A nanobody against a Desulfosporinus 3D domain-containing protein

A lone arginine stood out on this site, the only positively charged side chain on a surface made largely of hydrophobic and small polar residues. It belonged to our target, a 3D domain-containing protein from Desulfosporosinus, and the binder facing it was a nanobody. Every structure here was a computer model, and every verdict on binding was a prediction from a modelled interface, never a measurement.

The target sequence, possibly one domain of the full protein: MGGLRPNLVVLFDTLPIGARVIVGTDSSEWVGNYGGVIDGVLFLTNARLFSNVGNPIDGIQSVVRIPIINLQYVSY

The starting nanobody: QVQLQESGGGLVQAGGSLRLSCAVSGITISTYNLYWYRQAPGKQRELVAIIFDDGEESYADSAKGRFTISRDNTKNTVYLQMDNLKPEDTAVYYCNANDDDDDYWGQGTQVTVSS

Predicted structure:
Amino acid sequence: MGGLRPNLVVLFDTLPIGARVIVGTDSSEWVGNYGGVIDGVLFLTNARLFSNVGNPIDGIQSVVRIPIINLQYVSY
Amino acid sequence: QVQLQESGGGLVQAGGSLRLSCAVSGITISTYNLYWYRQAPGKQRELVAIIFDDGEESYADSAKGRFTISRDNTKNTVYLQMDNLKPEDTAVYYCNANDDDDDYWGQGTQVTVSS
């Protein structure tokens, strides 16, 4: 990864573990609990994937690994 | 009904070692993702290490090369071996287990590293 985006670094430094977040990628959203960041990878726990029209795509996943470089936004 | 009980914390000199244990009851840990977090006074809780249900491990930069997460499924216990401890490792350490629906936390164990 070429590095963490500055706004996301500040956000994740202040976001409490367990906070419920919505994170957007190019075509979909994840809703899950903030579990921390290691090596530029965001960990969400108890997370669910939604399509761009808001339909759940899959069941709840205990942990999801999302490279921060793939994030478009974080809402909390 | 589900309980995670940390133990093994204490006071240790810099350069020393501790092994933390997290005894789990009410669930069988073998299919859970297992985590160690820590929180120093005045700081946010931070992720230290993960052992996934498939056995893969991940470590924060501050822990790499010094800490090892492991599990003993026969004792239903998660461990954190901490070597070459530094004063910056002083914190309350928490274990965490989660599955699809549930997220379980222990009460924490204090680790204090003196210079």

Residues were numbered sequentially along each chain, with no antibody numbering scheme. The arginine was target R65, on a strand near F43 and V63. At the start, the nanobody's CDR2 covered this patch, with E56 forming a salt bridge to R65, while CDR1 and CDR3 hydrogen-bonded to target S62. The framework lay across target I17, G35, G36 and I38. Each round mutated the current lead, the best design up to that point, and was judged against it.

Round 1. With N98W/D101G in CDR3, the modelled interface deteriorated sharply. Binder N98 had rested against target S62 and hydrogen-bonded to its backbone, while D101 had only grazed target N46. The variant could not be placed reliably on the target. A bulky tryptophan may have disrupted that close polar contact, or glycine may have loosened the loop.

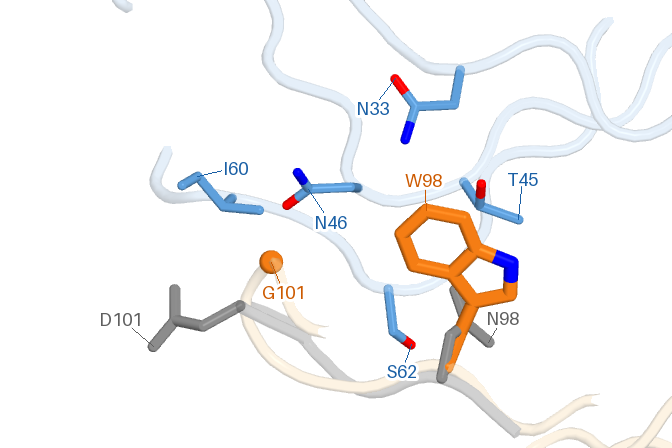
N98W/D101G near target T45, N46, I60 and S62, with old side chains in gray, new ones in orange and target residues in blue. Only one of the repeated predictions is pictured each time, with dashes for its possible hydrogen bonds; some don't hold up in repeat predictions, and the text doesn't count them.

Round 2. F52E/S58L, both in CDR2, was predicted to weaken binding greatly. Binder F52 had packed against target F43, V63 and R65, and S58 against target I38. The pair traded an aromatic ring for a charge and a small side chain for a larger one. No trustworthy pose emerged, and the two effects could not be separated.

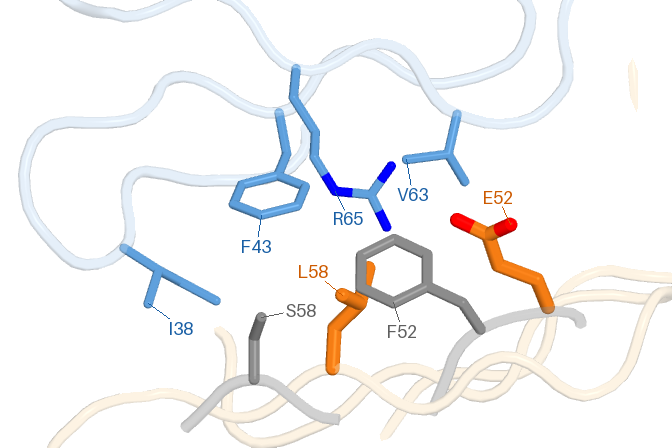
F52E/S58L with target I38, F43, V63 and R65.

Round 3. F52Y alone made the modelled interface deteriorate severely. Tyrosine kept the ring that had lain against target F43, V63 and R65 and added only a hydroxyl, yet the binding pose became uncertain. Perhaps that hydroxyl found neither room nor a partner there.

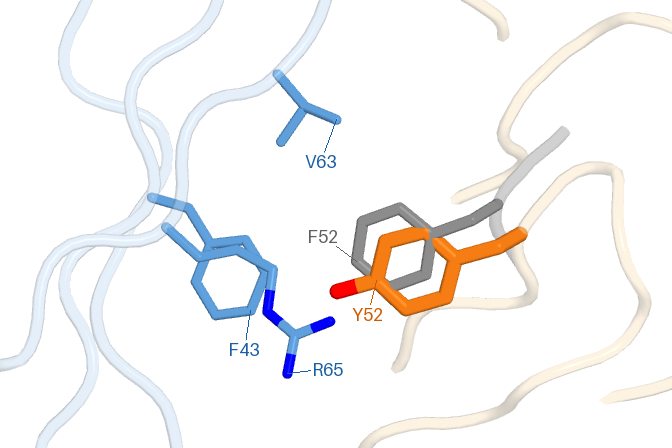
F52Y beside target F43, V63 and R65.

Round 4. D99I in CDR3 left predicted binding about the same. The aspartate had brushed target N46 and S62, and the isoleucine made no lasting contact. Binder D101 gained a backbone hydrogen bond with target N46, but N98 and D100 lost theirs to the backbone of S62. Those shifts may have offset each other, and the mutation was not kept.

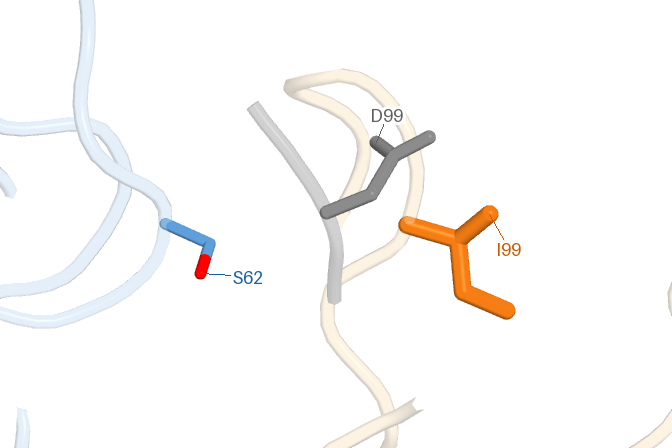
D99I near target S62.

Round 5. S58H was predicted to weaken binding by a wide margin. The small CDR2 serine had sat against target I38, and with histidine the model found no dependable pose. Since this was a single mutation, it suggested that the space beside I38 was too tight for a ring.

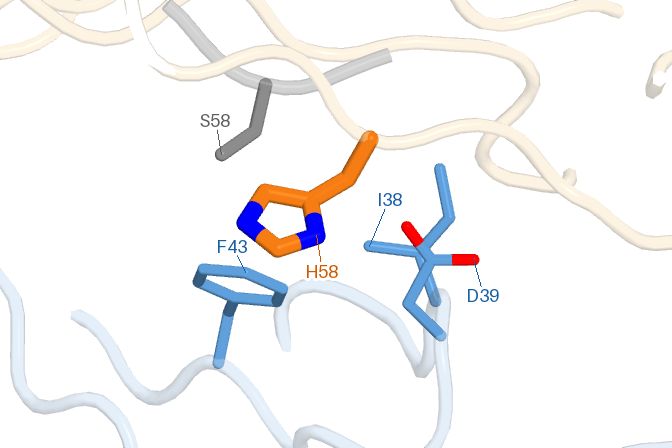
S58H with target I38, D39 and F43.

Round 6. Under N33G/Y59F, the modelled interface deteriorated badly. Binder N33, in CDR1, had hydrogen-bonded to target S62, whereas Y59, in CDR2, had only skimmed target I38 and D39. Glycine removed the hydrogen-bonding side chain, a plausible reason why the pose became unreliable, although the loss of the tyrosine hydroxyl could also have mattered.

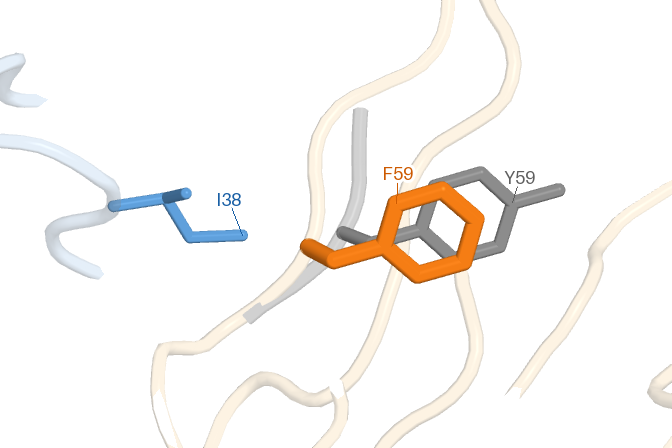
Y59F near target I38.

Round 7. F52N was predicted to weaken binding, plainly though not drastically. A short, neutral amide replaced the ring that had covered target F43, V63 and R65, and no convincing pose resulted. Asparagine probably gave up that packing without offering enough in return.

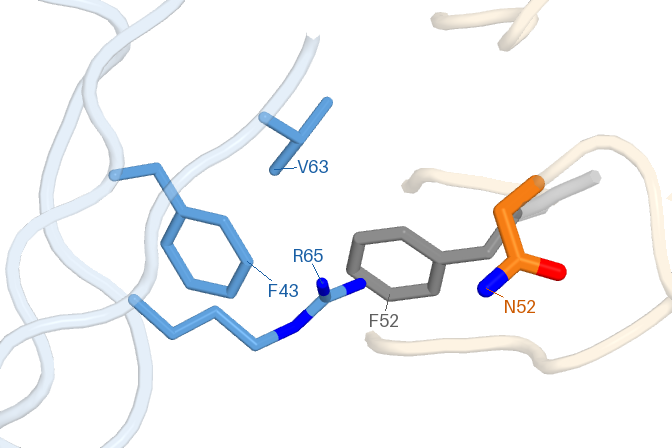
F52N facing target F43, V63 and R65.

Round 8. F52R brought a steep deterioration of the modelled interface. In place of phenylalanine's packing on target F43, V63 and R65, it put a long, positive side chain near the target's own arginine. Repulsion was a reasonable guess, but the pose was too uncertain to show it. The starting nanobody remained the current lead.

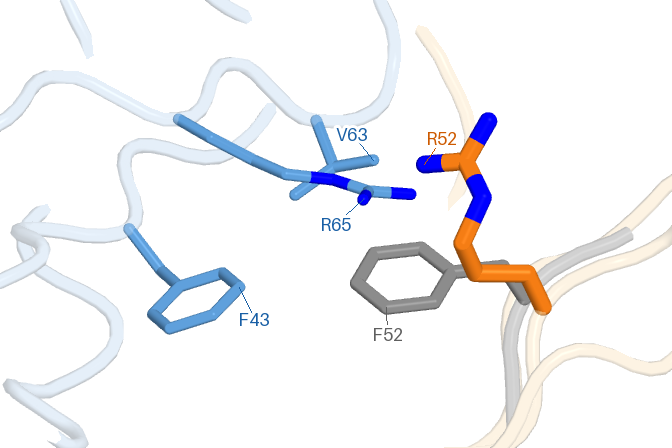
F52R, with the variant laid onto the earlier design's pose, beside target F43, V63 and R65.

Round 9. With E57I/D101E, the modelled interface improved. Binder position 57, in CDR2, had no steady contact with the target before or after, and position 101, in CDR3, lost its faint touch on target N46. The contacts did not explain the gain. Both mutations were carried forward in the new lead.

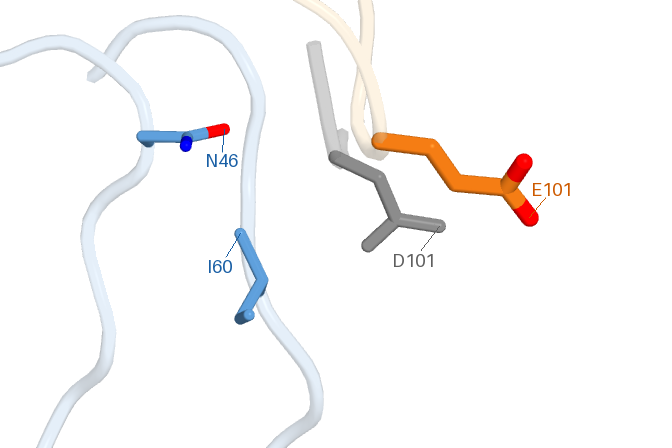
D101E near target N46 and I60.

Round 10. F52D was predicted to strengthen binding substantially. The ring's packing on target F43, V63 and R65 gave way to a salt bridge between aspartate and R65. Around it, binder N33 now packed on target V63, L47 on F43, and E56 on R65. Binder L47 lost contact with target G36, I50 with I38, and D100 lost its hydrogen bond to the backbone of S62. A short acid apparently paired with the arginine while letting its neighbours settle onto the hydrophobic patch. This became the current lead.

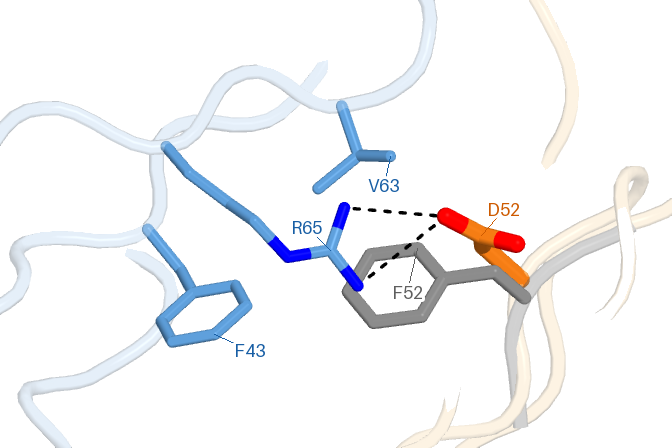
F52D with target F43, V63 and R65.

Round 11. D99S made the modelled interface deteriorate. Serine, like the aspartate before it, only brushed target S62, and binder N98 even gained packing on target T45. Nothing in these contacts accounted for the decline, and D99 stayed.

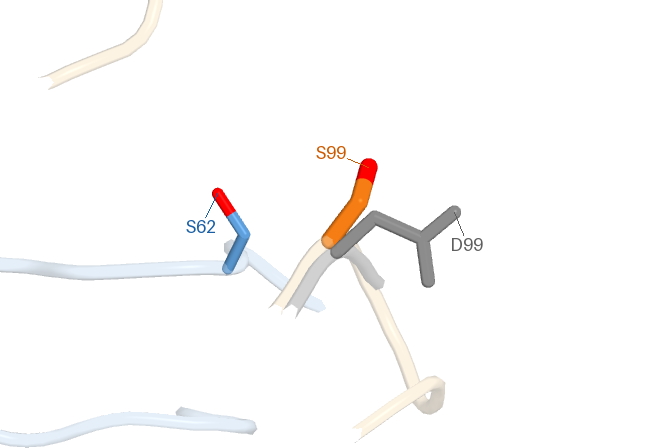
D99S near target S62.

Round 12. For Y35A/E56D, the prediction was much weaker binding. Binder Y35, in CDR1, had lightly touched target T45, S62 and V63, while E56 had both packed on R65 and formed a salt bridge with it. The variant had no reliable pose. Aspartate kept the charge but may have lacked the reach, and removing the tyrosine ring may have left a gap.

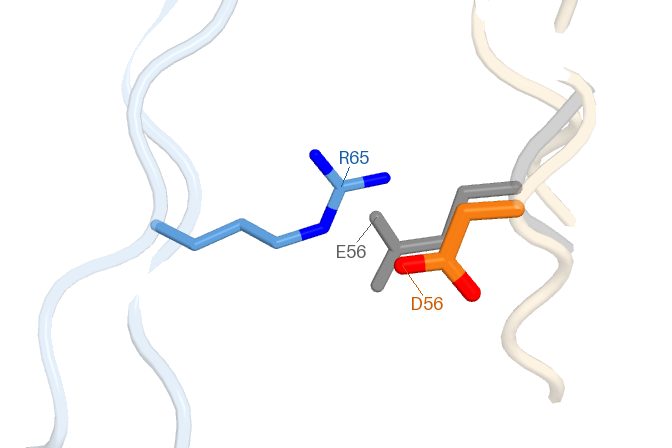
E56D beside target R65.

Round 13. The modelled interface deteriorated heavily with Y35N/Y59W. Both binder tyrosines had made only glancing contacts, Y35 with target T45, S62 and V63, and Y59 with I38 and D39. Even so, shrinking one and enlarging the other left the pose in doubt. Either might have supported the shape of the binding face.

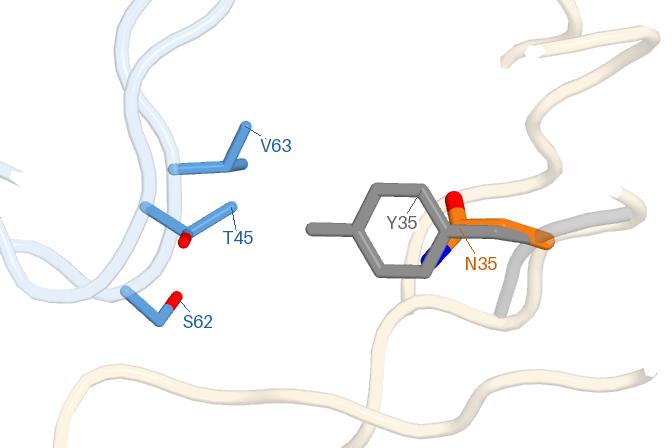
Y35N, with the variant laid onto the earlier design's pose, near target T45, S62 and V63.

Round 14. D52N was predicted to weaken binding dramatically. Asparagine was nearly the same size as aspartate but lacked the charge for the salt bridge to target R65, and the model no longer settled on a pose. Together with round 7, this suggested that a short side chain here needed a negative charge to make up for the missing ring.

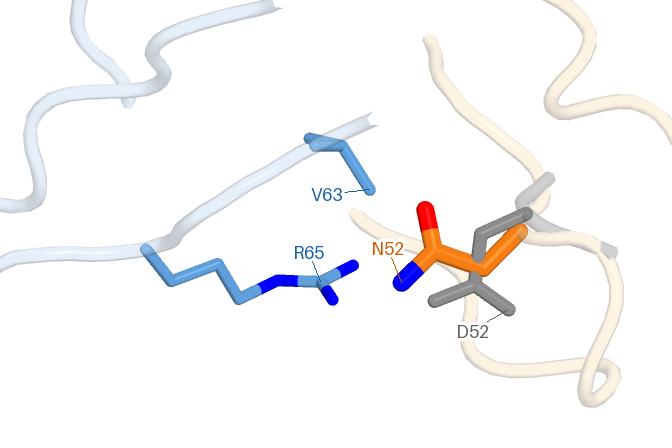
D52N with target V63 and R65.

Round 15. D52E/Y59F caused a large deterioration in the modelled interface. Glutamate kept the salt bridge to target R65 and added packing on V63, and F59 grazed target I38 and D39 just as tyrosine had. The contacts therefore offered no explanation. The longer acid might have fitted less comfortably, but neither it nor Y59F was ever tested alone.

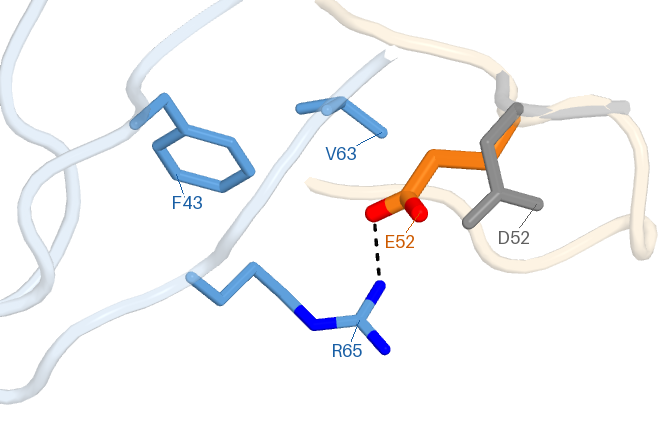
D52E with target F43, V63 and R65.

Round 16. S58I/Y59V/D100S was predicted to weaken binding severely. All three binder positions had been in light contact: S58 with target I38, F43 and R65, Y59 with I38 and D39, and D100 with N46, I60 and S62. No credible pose remained. Crowding at position 58 would have matched round 5, though the other mutations could have contributed.

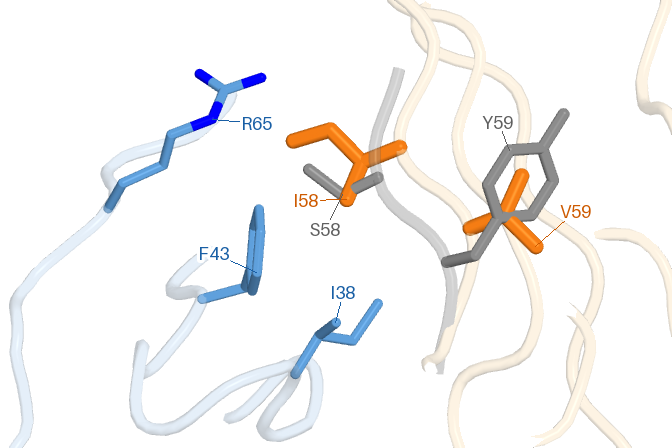
S58I/Y59V near target I38, F43 and R65.

Round 17. After I50V/S58M/D100P, the modelled interface deteriorated markedly. Binder I50, in CDR2, had packed on target F43, and valine shortened it. Methionine added bulk where S58 had skirted target I38, and proline constrained CDR3 near target S62. Any of these might have been why the nanobody could not be positioned with confidence.

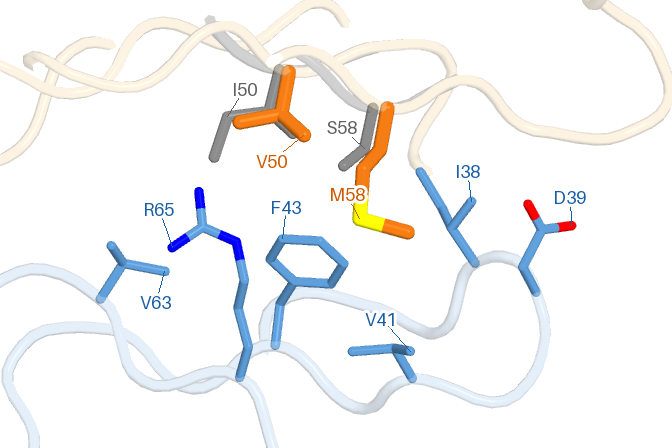
S58M/I50V with target I38, F43, V63 and R65.

Round 18. D54N/S58A/D100E was predicted to strengthen binding. Binder position 54, in CDR2, made no steady contact in either form. A58 packed on target I38, which serine had only grazed in the current lead, and E100 packed on target Q61 and S62, where aspartate had made just faint contact with the loop. Binder E56 stopped packing on R65. A small nonpolar group and a longer CDR3 side chain plausibly fitted better, but none of the three mutations could be credited alone. All were kept.

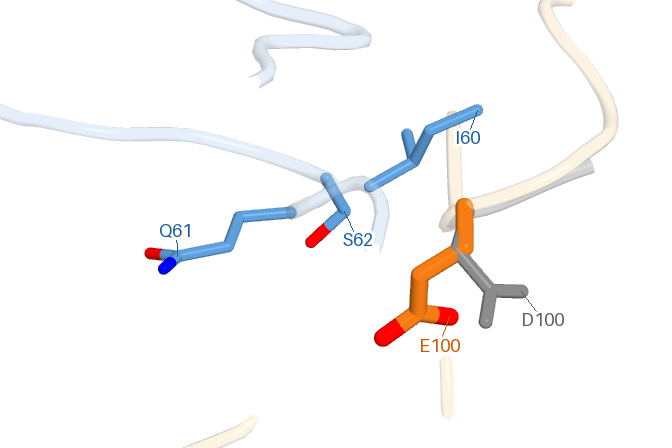
D100E beside target I60, Q61 and S62.

That variant was the best overall, carrying F52D/D54N/E57I/S58A/D100E/D101E. Its interface was modelled with confidence, and it was predicted to bind far more strongly than the starting nanobody.

The final sequence: QVQLQESGGGLVQAGGSLRLSCAVSGITISTYNLYWYRQAPGKQRELVAIIDDNGEIAYADSAKGRFTISRDNTKNTVYLQMDNLKPEDTAVYYCNANDEEDDYWGQGTQVTVSS

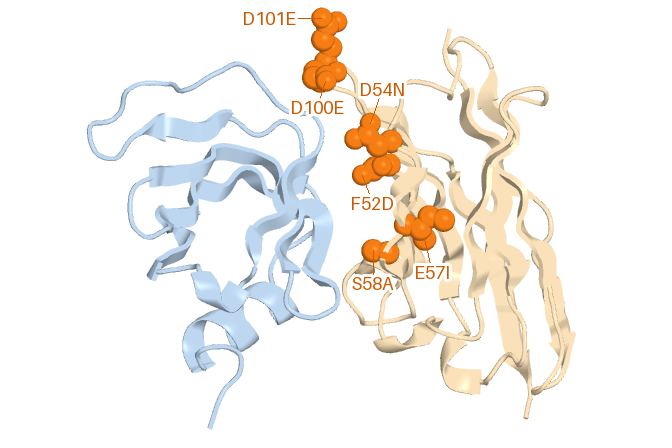
The whole final complex, with the target in pale blue, the binder in pale orange and the side chains that differ from the start as orange spheres.

So what did this target want? Above all, the predictions favored a short acid at binder position 52, paired with target R65. Phenylalanine was workable there, while tyrosine, asparagine and arginine fared worse, as did both variants containing glutamate. Next door, they favored hydrophobic side chains, binder L47 and I50, over target F43, and a small residue, alanine or serine, at position 58 against target I38. Every variant with something larger at 58 did much worse.

Around target S62, the favored design kept polar partners: binder N33 and N98 for hydrogen bonds, and E100 lying along Q61 and S62. Its framework, never mutated and so untested, supplied the rest. Binder Y37, R45 and W105 packed on target I17, Y37 and Q44 hydrogen-bonded to the backbones of G35 and T14, and K64 formed a salt bridge with D39, despite the like charge of binder D61 nearby.

The predictions argued against a neutral amide or a positive charge at position 52, and against bulk at 58. More tentatively, since these positions changed only in combination, they favored leaving binder N33, Y35, I50, E56, Y59 and N98 as they were.